The starting design is an antibody Fv paired with the S4 RNA-binding domain of small ribosomal subunit protein uS4 from Methanosarcina acetivorans. It has no well-defined position on the target in the model, so none of its contacts can be relied on.

Target sequence: RRLQTQVLRLGLARTVIQARQFITHGHIAINGRKATIPGMLVSKEDEMHIGYYGNSPLKNESHPE

Starting Fv: VH: EVQLVQSGAEVKKPGASVKVSCKASGYTFTDHVLHWVRQAPGQGLEWIGGINPESGRTIYRRKFQGRVTMTADTSTSTVYMELSSLRSEDTAVYYCARREYKGLDYWGQGTLVTVSS VL: DVQVTQSPSSLSASVGDRVTITCRSSQSLLNSNGINVLSWYLHKPGKAPQLLIYEASTRESGVPDRFSGSGSGTDFTLTISSLQPEDFATYYCMQGFTAPLTFGQGTKVEIK

Predicted complex (target, then binder):
Amino acid sequence: RRLQTQVLRLGLARTVIQARQFITHGHIAINGRKATIPGMLVSKEDEMHIGYYGNSPLKNESHPE
Amino acid sequence: EVQLVQSGAEVKKPGASVKVSCKASGYTFTDHVLHWVRQAPGQGLEWIGGINPESGRTIYRRKFQGRVTMTADTSTSTVYMELSSLRSEDTAVYYCARREYKGLDYWGQGTLVTVSS
Amino acid sequence: DVQVTQSPSSLSASVGDRVTITCRSSQSLLNSNGINVLSWYLHKPGKAPQLLIYEASTRESGVPDRFSGSGSGTDFTLTISSLQPEDFATYYCMQGFTAPLTFGQGTKVEIK
């Protein structure tokens, strides 16, 4: 499960090339933590928790389960 | 042409379960997360959850956790949503929709689920 | 959760009128690449919702140019420059920035 592929499937990027660019430029997070390696493997547990890197969502207390 | 075709309307009693199917065609099934959205009478659109059809991994809105299960069958390009412990408030039209970078670009035709005594 | 709030909840208008619908998000929807992850949908009873506008301001293919979207960050607007008979429907904004995906409560556009 490569991060770049999951970014594309989740609709966070238009193309694989854009997904790689978003990741290498620090625009993608897994569980709120920045991930910068497009080819890294993402665990099955984490794959639905990929999002844009930014302000913490924890203040809203919304957690998928 | 991209199509999402859903199963037919269901009538259920409170406490029962319902399983709605969504068959995808016209694109590579595993390339997009599929989402489920419902609309109760007189209400707006409400997101229920989504599924990665390659891995079967899901994300659910908190209010549905414990009552909703989504599954995918890659051999038939079909996603299922099962909602258990039905209440009258669950009466709604249920939609599946494909996620792309634009948002939810293709939608199924909807499945009316009626929960009544 | 990111909340999105639409205004108004409903409006009455005549064919040819200019209509403006607003959508306000509880947090910025502008990602670090300068893209607003907000989309607009049209929904008629008995039909599936239809994507109209994505990335706040880009029309989906086949959507007439009387529909336009604007705004950035937290405040967004859908404008219909001259209502046509087929435009009487309910309109929704949706944020796709983070799960859970959330819709505005909808704006019903009715014939006067």

All structures and binding effects here are computed, not measured, and may be mistaken. Binder residues carry H: for the heavy chain or L: for the light chain, and residues without a prefix belong to the target. Numbering runs sequentially along each chain and follows no antibody scheme.

Round 1 makes H:E100D in CDR-H3, and predicted affinity is essentially unchanged. The mutation keeps the negative charge and shortens the side chain by one methylene. Neither version docks reliably, so there are no contacts to compare. The starting design remains the current lead.

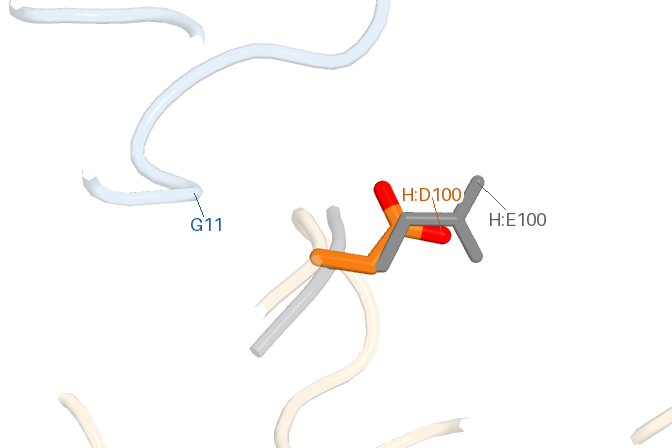
H:E100D is shown with target Gly11; in the close-ups the old side chain is gray, the new one orange and target residues blue. The close-ups each come from a single predicted structure, whose polar contacts are dashed; the text follows the consensus of the predictions, so the two can differ.

Round 2 combines H:V33F/H:S55E/L:Q27P and is disfavored by the calculation. It places a bulky aromatic ring in CDR-H1, a negative charge in CDR-H2 and a backbone-restricting proline in CDR-L1. The placement of the Fv stays uncertain, and the loss cannot be assigned to any one mutation. None is kept.

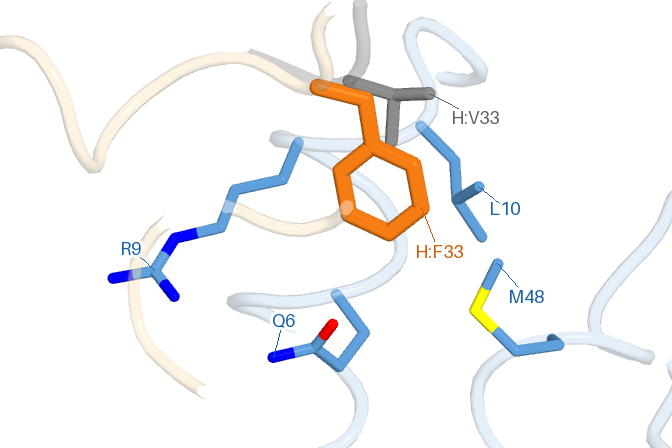
H:V33F is shown with target Gln6, Arg9, Leu10 and Met48.

In round 3, H:Y101E is predicted to weaken binding. A large aromatic side chain in CDR-H3 gives way to a flexible carboxylate. That may remove a useful packing surface, although there is no trustworthy interface in which to check. The current lead keeps H:Tyr101.

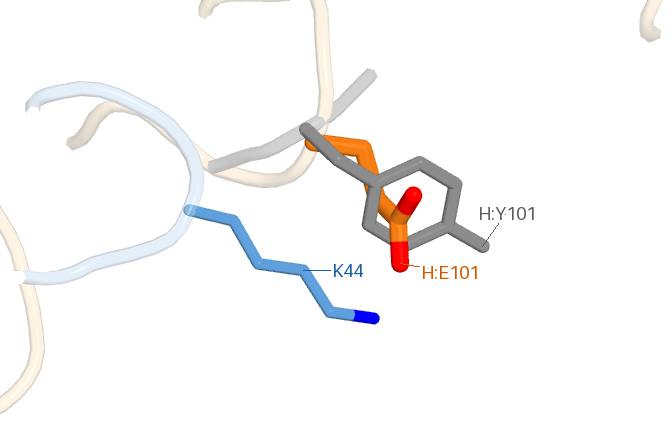
H:Y101E is shown with target Lys44, with the old binder laid onto the new pose.

Round 4 tests H:T30Q/H:N52I/L:F97L, and predicted affinity decreases. CDR-H1 gains a longer polar side chain, CDR-H2 trades a hydrogen-bonding amide for a branched hydrocarbon, and CDR-L3 loses an aromatic ring. With the complex still poorly defined, contacts offer no explanation, and the set is dropped.

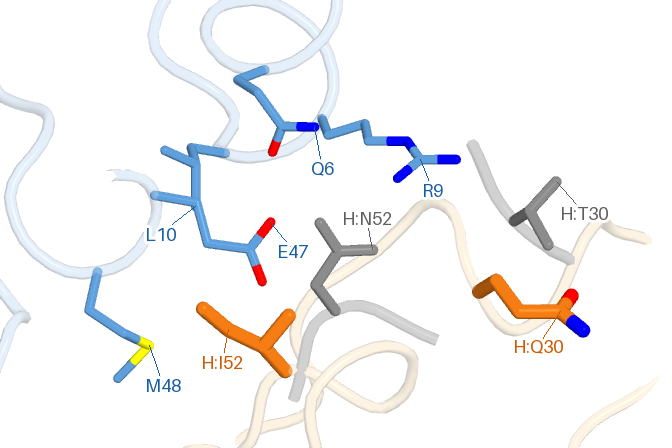
H:N52I and H:T30Q are shown with target Gln6, Arg9, Leu10, Glu47 and Met48.

Round 5 makes H:Y101T, which is inferior by the score and is not kept. Threonine retains a hydroxyl but has neither the ring nor the reach of tyrosine. Together with the glutamate result, this suggests that size or aromatic character matters here, though the binding mode is still unresolved.

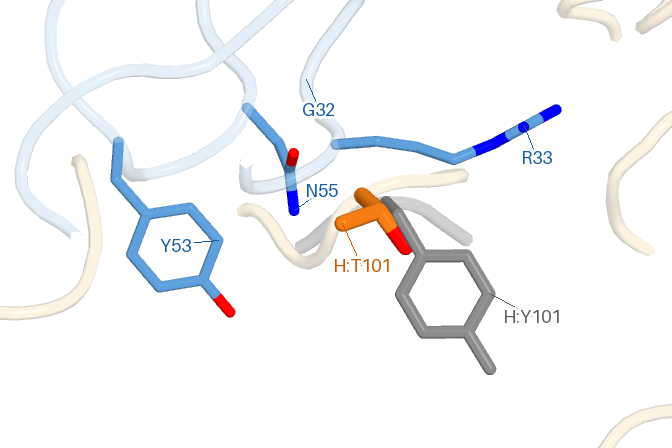
H:Y101T is shown with target Gly32, Arg33, Tyr53 and Asn55, with the old binder laid onto the new pose.

Round 6 introduces L:P100R in CDR-L3, and predicted affinity increases. The Fv now settles into a position clear enough to interpret, yet L:Arg100 itself only grazes His49 of the target. So light a contact hardly explains the gain. Replacing proline frees the backbone and restores an amide hydrogen, so the effect may come through the shape of the loop, or it may involve the added charge. This variant becomes the current lead.

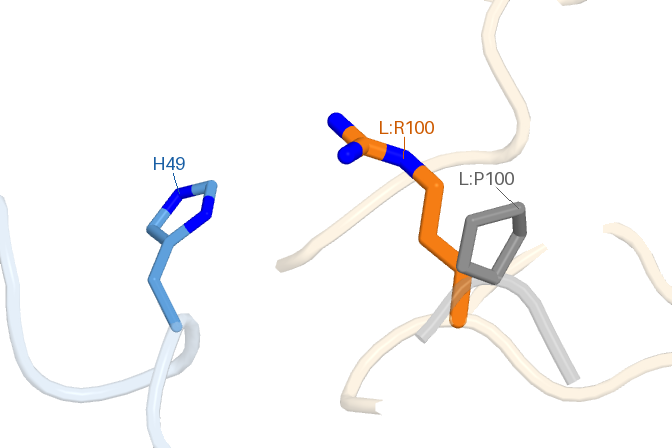
L:P100R is shown with target His49, with the old binder laid onto the new pose.

Round 7 adds H:R57V in CDR-H2, and the calculation rates it about level with the current lead. H:Arg57 lies against Lys44 and Glu47, both in a target helix, which brings its positive charge close to that of the lysine. Valine removes this pairing, keeps contact with both residues and also reaches Met48. Elsewhere, the H:Ser55 backbone gains a hydrogen bond to Lys44, and H:Arg99 gains one to the Gly11 backbone. These changes bring no net benefit, so relieving the charge with a hydrophobic side chain appears insufficient. H:Arg57 stays.

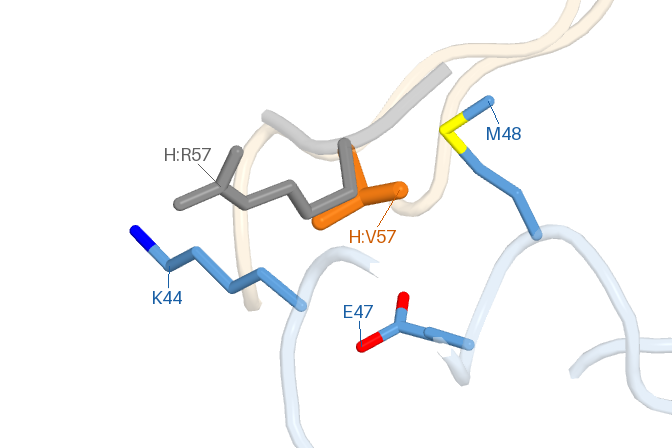
H:R57V is shown with target Lys44, Glu47 and Met48.

Round 8, H:R99H/L:V37G/L:A99P, is strongly disfavored by the calculation. In the current lead, H:Arg99 of CDR-H3 hydrogen-bonds to the Leu10 backbone and rests on Gly11. L:Val37 of CDR-L1 sits against Tyr52, and L:Ala99 of CDR-L3 against His49. The variant no longer docks in a defined way. Histidine has less reach than arginine, glycine removes a packing side chain, and proline constrains its loop. Any of these could contribute, and all are discarded.

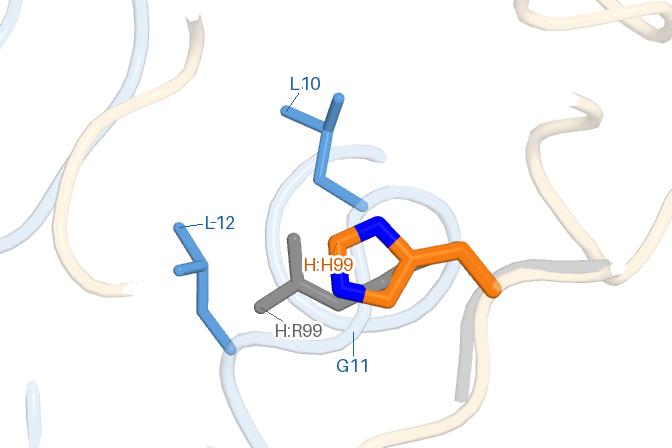
H:R99H is shown with target Leu10, Gly11 and Leu12, with the variant laid onto the earlier design's pose.

In round 9, H:R57S is predicted to strengthen binding by a large margin. Like arginine, serine contacts Lys44 and Glu47, but it brings no positive charge near the lysine and it hydrogen-bonds to the Lys44 backbone. The Fv shifts on the target, giving up a salt bridge between L:Glu55 and Arg14. Valine also removes the charge, without benefit, so the likelier advantage is a small polar side chain that fits closely against this helix. The current lead now carries H:R57S/L:P100R.

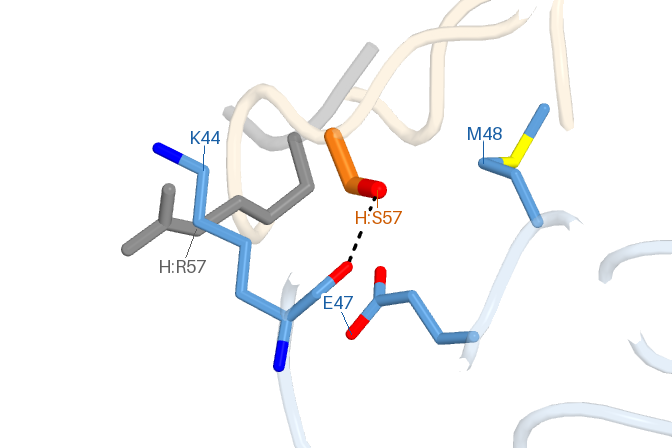
H:R57S is shown with target Lys44, Glu47 and Met48.

Round 10 makes H:E54D/H:I59A/H:Y101I, and predicted affinity decreases. In CDR-H2, H:Glu54 lies along Arg9 and forms a salt bridge with it, whereas the shorter aspartate only brushes Arg1 and Arg9. Alanine in place of H:Ile59 still meets Met48, with less hydrophobic surface to offer. Isoleucine in place of H:Tyr101 keeps the Arg14 contact and adds Leu12 and Ala13.

The Fv also moves. It gains a salt bridge from H:Asp31 to Arg9, a hydrogen bond from L:Ser32 to His27 and a backbone pairing of L:Phe97 with Tyr52. It loses the packing of H:Val33 against Met48 and a salt bridge that the current lead makes from L:Arg100 to Glu61. Poorer fit around Arg9 and Met48 is a plausible cost, but the mutations cannot be separated, and none is carried forward.

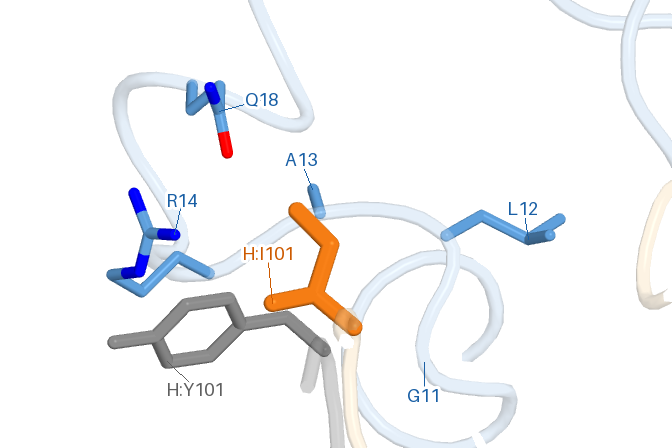
H:Y101I is shown with target Gly11, Leu12, Ala13, Arg14 and Gln18.

Round 11 tests L:T98D in CDR-L3, which is inferior by the score. Neither threonine nor aspartate holds a consistent contact with the target, so the effect is probably indirect. The Fv shifts, and the salt bridge from L:Arg100 to Glu61 disappears. A new negative charge may disturb the loop or its nearby arginine, but the contacts do not settle the cause. L:Thr98 is retained.

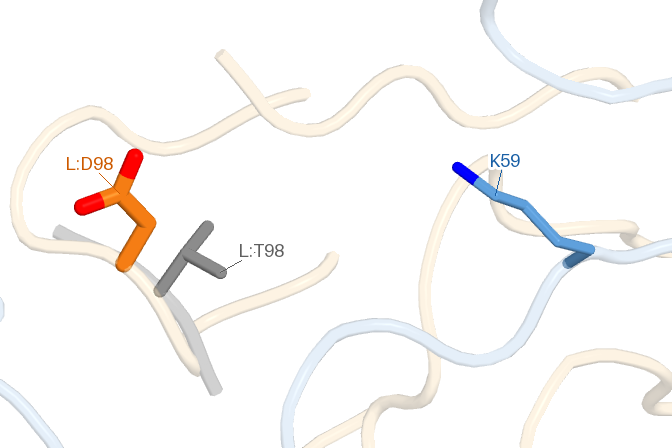
L:T98D is shown with target Lys59.

With H:N52K in round 12, predicted affinity decreases sharply. H:Asn52 of CDR-H2 hydrogen-bonds to Gln6 and Glu47, linking separate helical stretches of the target. Lysine keeps a hydrogen bond to Gln6, forms a salt bridge with Glu47 and presses against both, as well as Met48. Salt bridges also appear from H:Asp31 to Arg9 and from L:Glu55 to Arg14, along with a hydrogen bond from H:Ser57 to Glu47.

Against these gains, H:Val33 and H:Glu54 lose their packing with Arg9, and L:Arg100 loses its bridge to Glu61. The contacts alone do not account for so large a drop. One reading is that a long, charged side chain is costly to bury in a site suited to a compact amide. The current lead keeps asparagine.

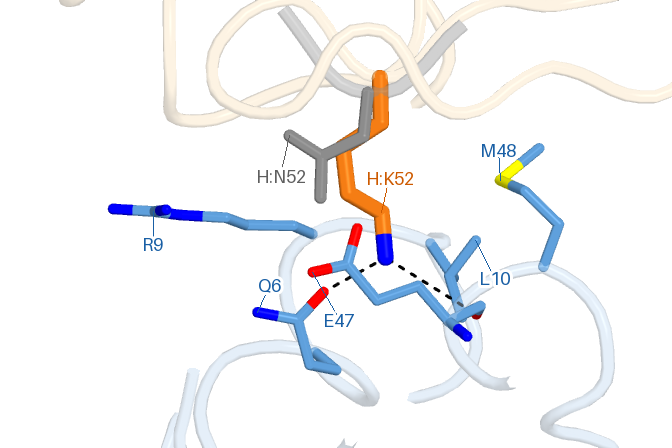
H:N52K is shown with target Gln6, Arg9, Leu10, Glu47 and Met48.

Round 13 makes H:S55K, also in CDR-H2, and leaves predicted affinity about where it was. The hydrogen bond from this residue's backbone to Lys44 survives, while the serine's bond to Glu47 gives way to packing against Lys44. H:Ser57 switches its hydrogen bond from the Lys44 backbone to Glu47. Salt bridges form from H:Glu54 to Arg1 and from L:Glu55 to Arg14, while H:Val33 stops packing against Arg9 and the L:Arg100 bridge to Glu61 is lost. The exchanges seem to balance, and the current lead stands.

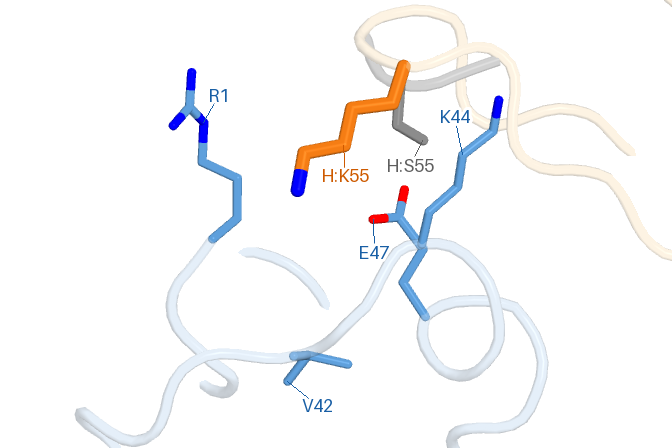
H:S55K is shown with target Arg1, Val42, Lys44 and Glu47.

In round 14, H:Y101H is predicted to weaken binding. Both rings lie against Arg14. The variant gains a hydrogen bond from H:Ser57 to Glu47 and contact between L:Ala99 and His49, and loses the L:Arg100 bridge to Glu61. The larger, electron-rich ring of tyrosine is generally a better partner for arginine, which may explain the difference and is consistent with the glutamate and threonine results. H:Tyr101 stays.

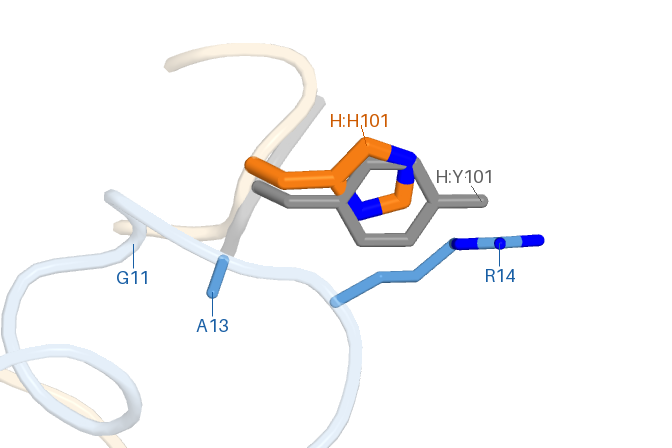
H:Y101H is shown with target Gly11, Ala13 and Arg14.

Round 15 combines H:V33L/H:E100T/L:N33R and is favored by the calculation. H:Leu33 in CDR-H1 preserves the valine's backbone-to-backbone hydrogen bond with Arg9 and its packing against Arg9, Leu10 and Met48, and the extra carbon may fill that patch better. H:Thr100, like the glutamate before it, only skims Gly11. L:Arg33 in CDR-L1 lies against Phe22 and His27 as the asparagine did. It gives up the hydrogen bond to His27, which L:Ser32 now supplies.

No mutation can be credited alone. The L:Arg100 bridge to Glu61 is lost here too, so its absence is a weak explanation for the earlier decreases. The whole set enters the current lead.

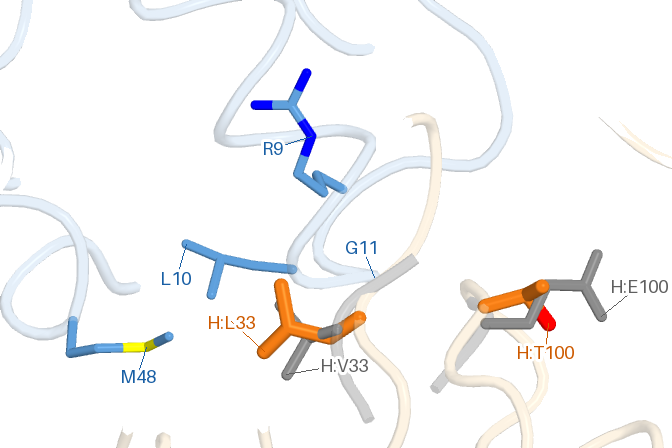
H:V33L and H:E100T are shown with target Arg9, Leu10, Gly11 and Met48.

Round 16 tests H:R99S, which is far inferior by the score. In the current lead, H:Arg99 lies across Leu10 and Gly11, where a target helix runs into a loop. With serine, the model can no longer place the Fv reliably. The same happens with the histidine-containing variant of round 8, but here the position is isolated. The long arginine side chain probably supports the interface, the shape of CDR-H3 or both, and it is retained.

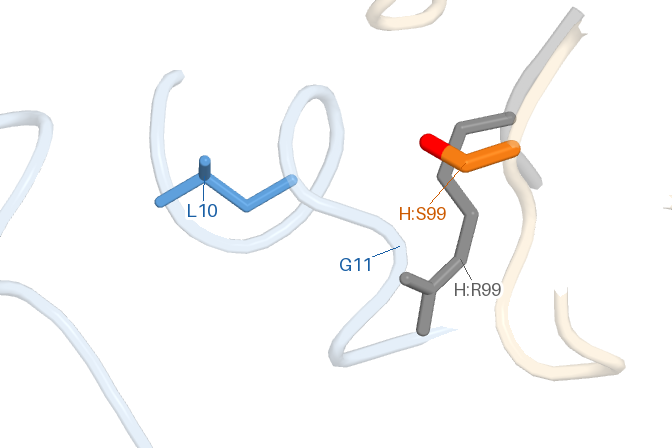
H:R99S is shown with target Leu10 and Gly11.

The best design overall is the lead from round 15, carrying H:V33L/H:R57S/H:E100T/L:N33R/L:P100R. Its predicted binding is far better than that of the start, and its interface is modelled with confidence.

Final Fv: VH: EVQLVQSGAEVKKPGASVKVSCKASGYTFTDHLLHWVRQAPGQGLEWIGGINPESGSTIYRRKFQGRVTMTADTSTSTVYMELSSLRSEDTAVYYCARRTYKGLDYWGQGTLVTVSS VL: DVQVTQSPSSLSASVGDRVTITCRSSQSLLNSRGINVLSWYLHKPGKAPQLLIYEASTRESGVPDRFSGSGSGTDFTLTISSLQPEDFATYYCMQGFTARLTFGQGTKVEIK

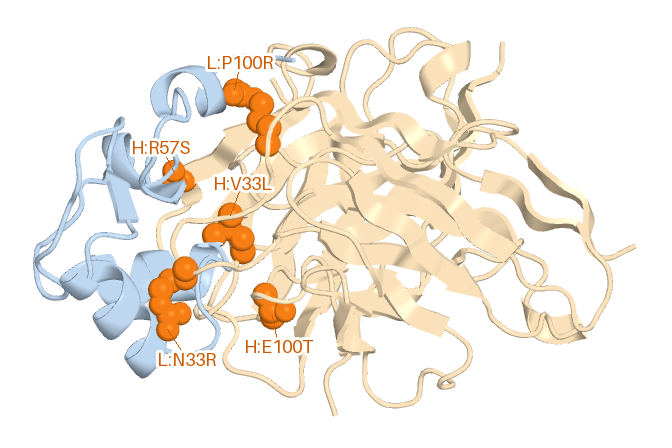
The whole final complex is shown with the target pale blue, the binder pale orange and the side chains that differ from the start as orange spheres.

The predictions favor a binder whose heavy chain covers the helical surface formed by Gln6, Arg9, Leu10, Lys44, Glu47 and Met48. Single mutations give the clearest support for a compact amide at H:Asn52 between Gln6 and Glu47, a small polar residue at H:Ser57 beside Lys44, the long side chain of H:Arg99 over Leu10 and Gly11, and the large aromatic ring of H:Tyr101 against Arg14. Arginine is also preferred to proline at L:100, apparently without needing a lasting target contact.

With less direct support, the model places aliphatic H:Leu33 and H:Ile59 on Met48, and H:Glu54 and the CDR-H1 backbone along Arg9. In the light chain, L:Asn31, L:Val37 and L:Phe97 gather around Tyr52, while L:Ser32 hydrogen-bonds to His27 and L:Arg33 lies on Phe22 and His27. H:55 accepts either serine or lysine. The calculations argue against lysine at H:52, arginine or valine in place of serine at H:57, smaller side chains at H:99 or H:101, and aspartate at L:98. On this surface they appear to favor side chains that fit their sites over added salt bridges.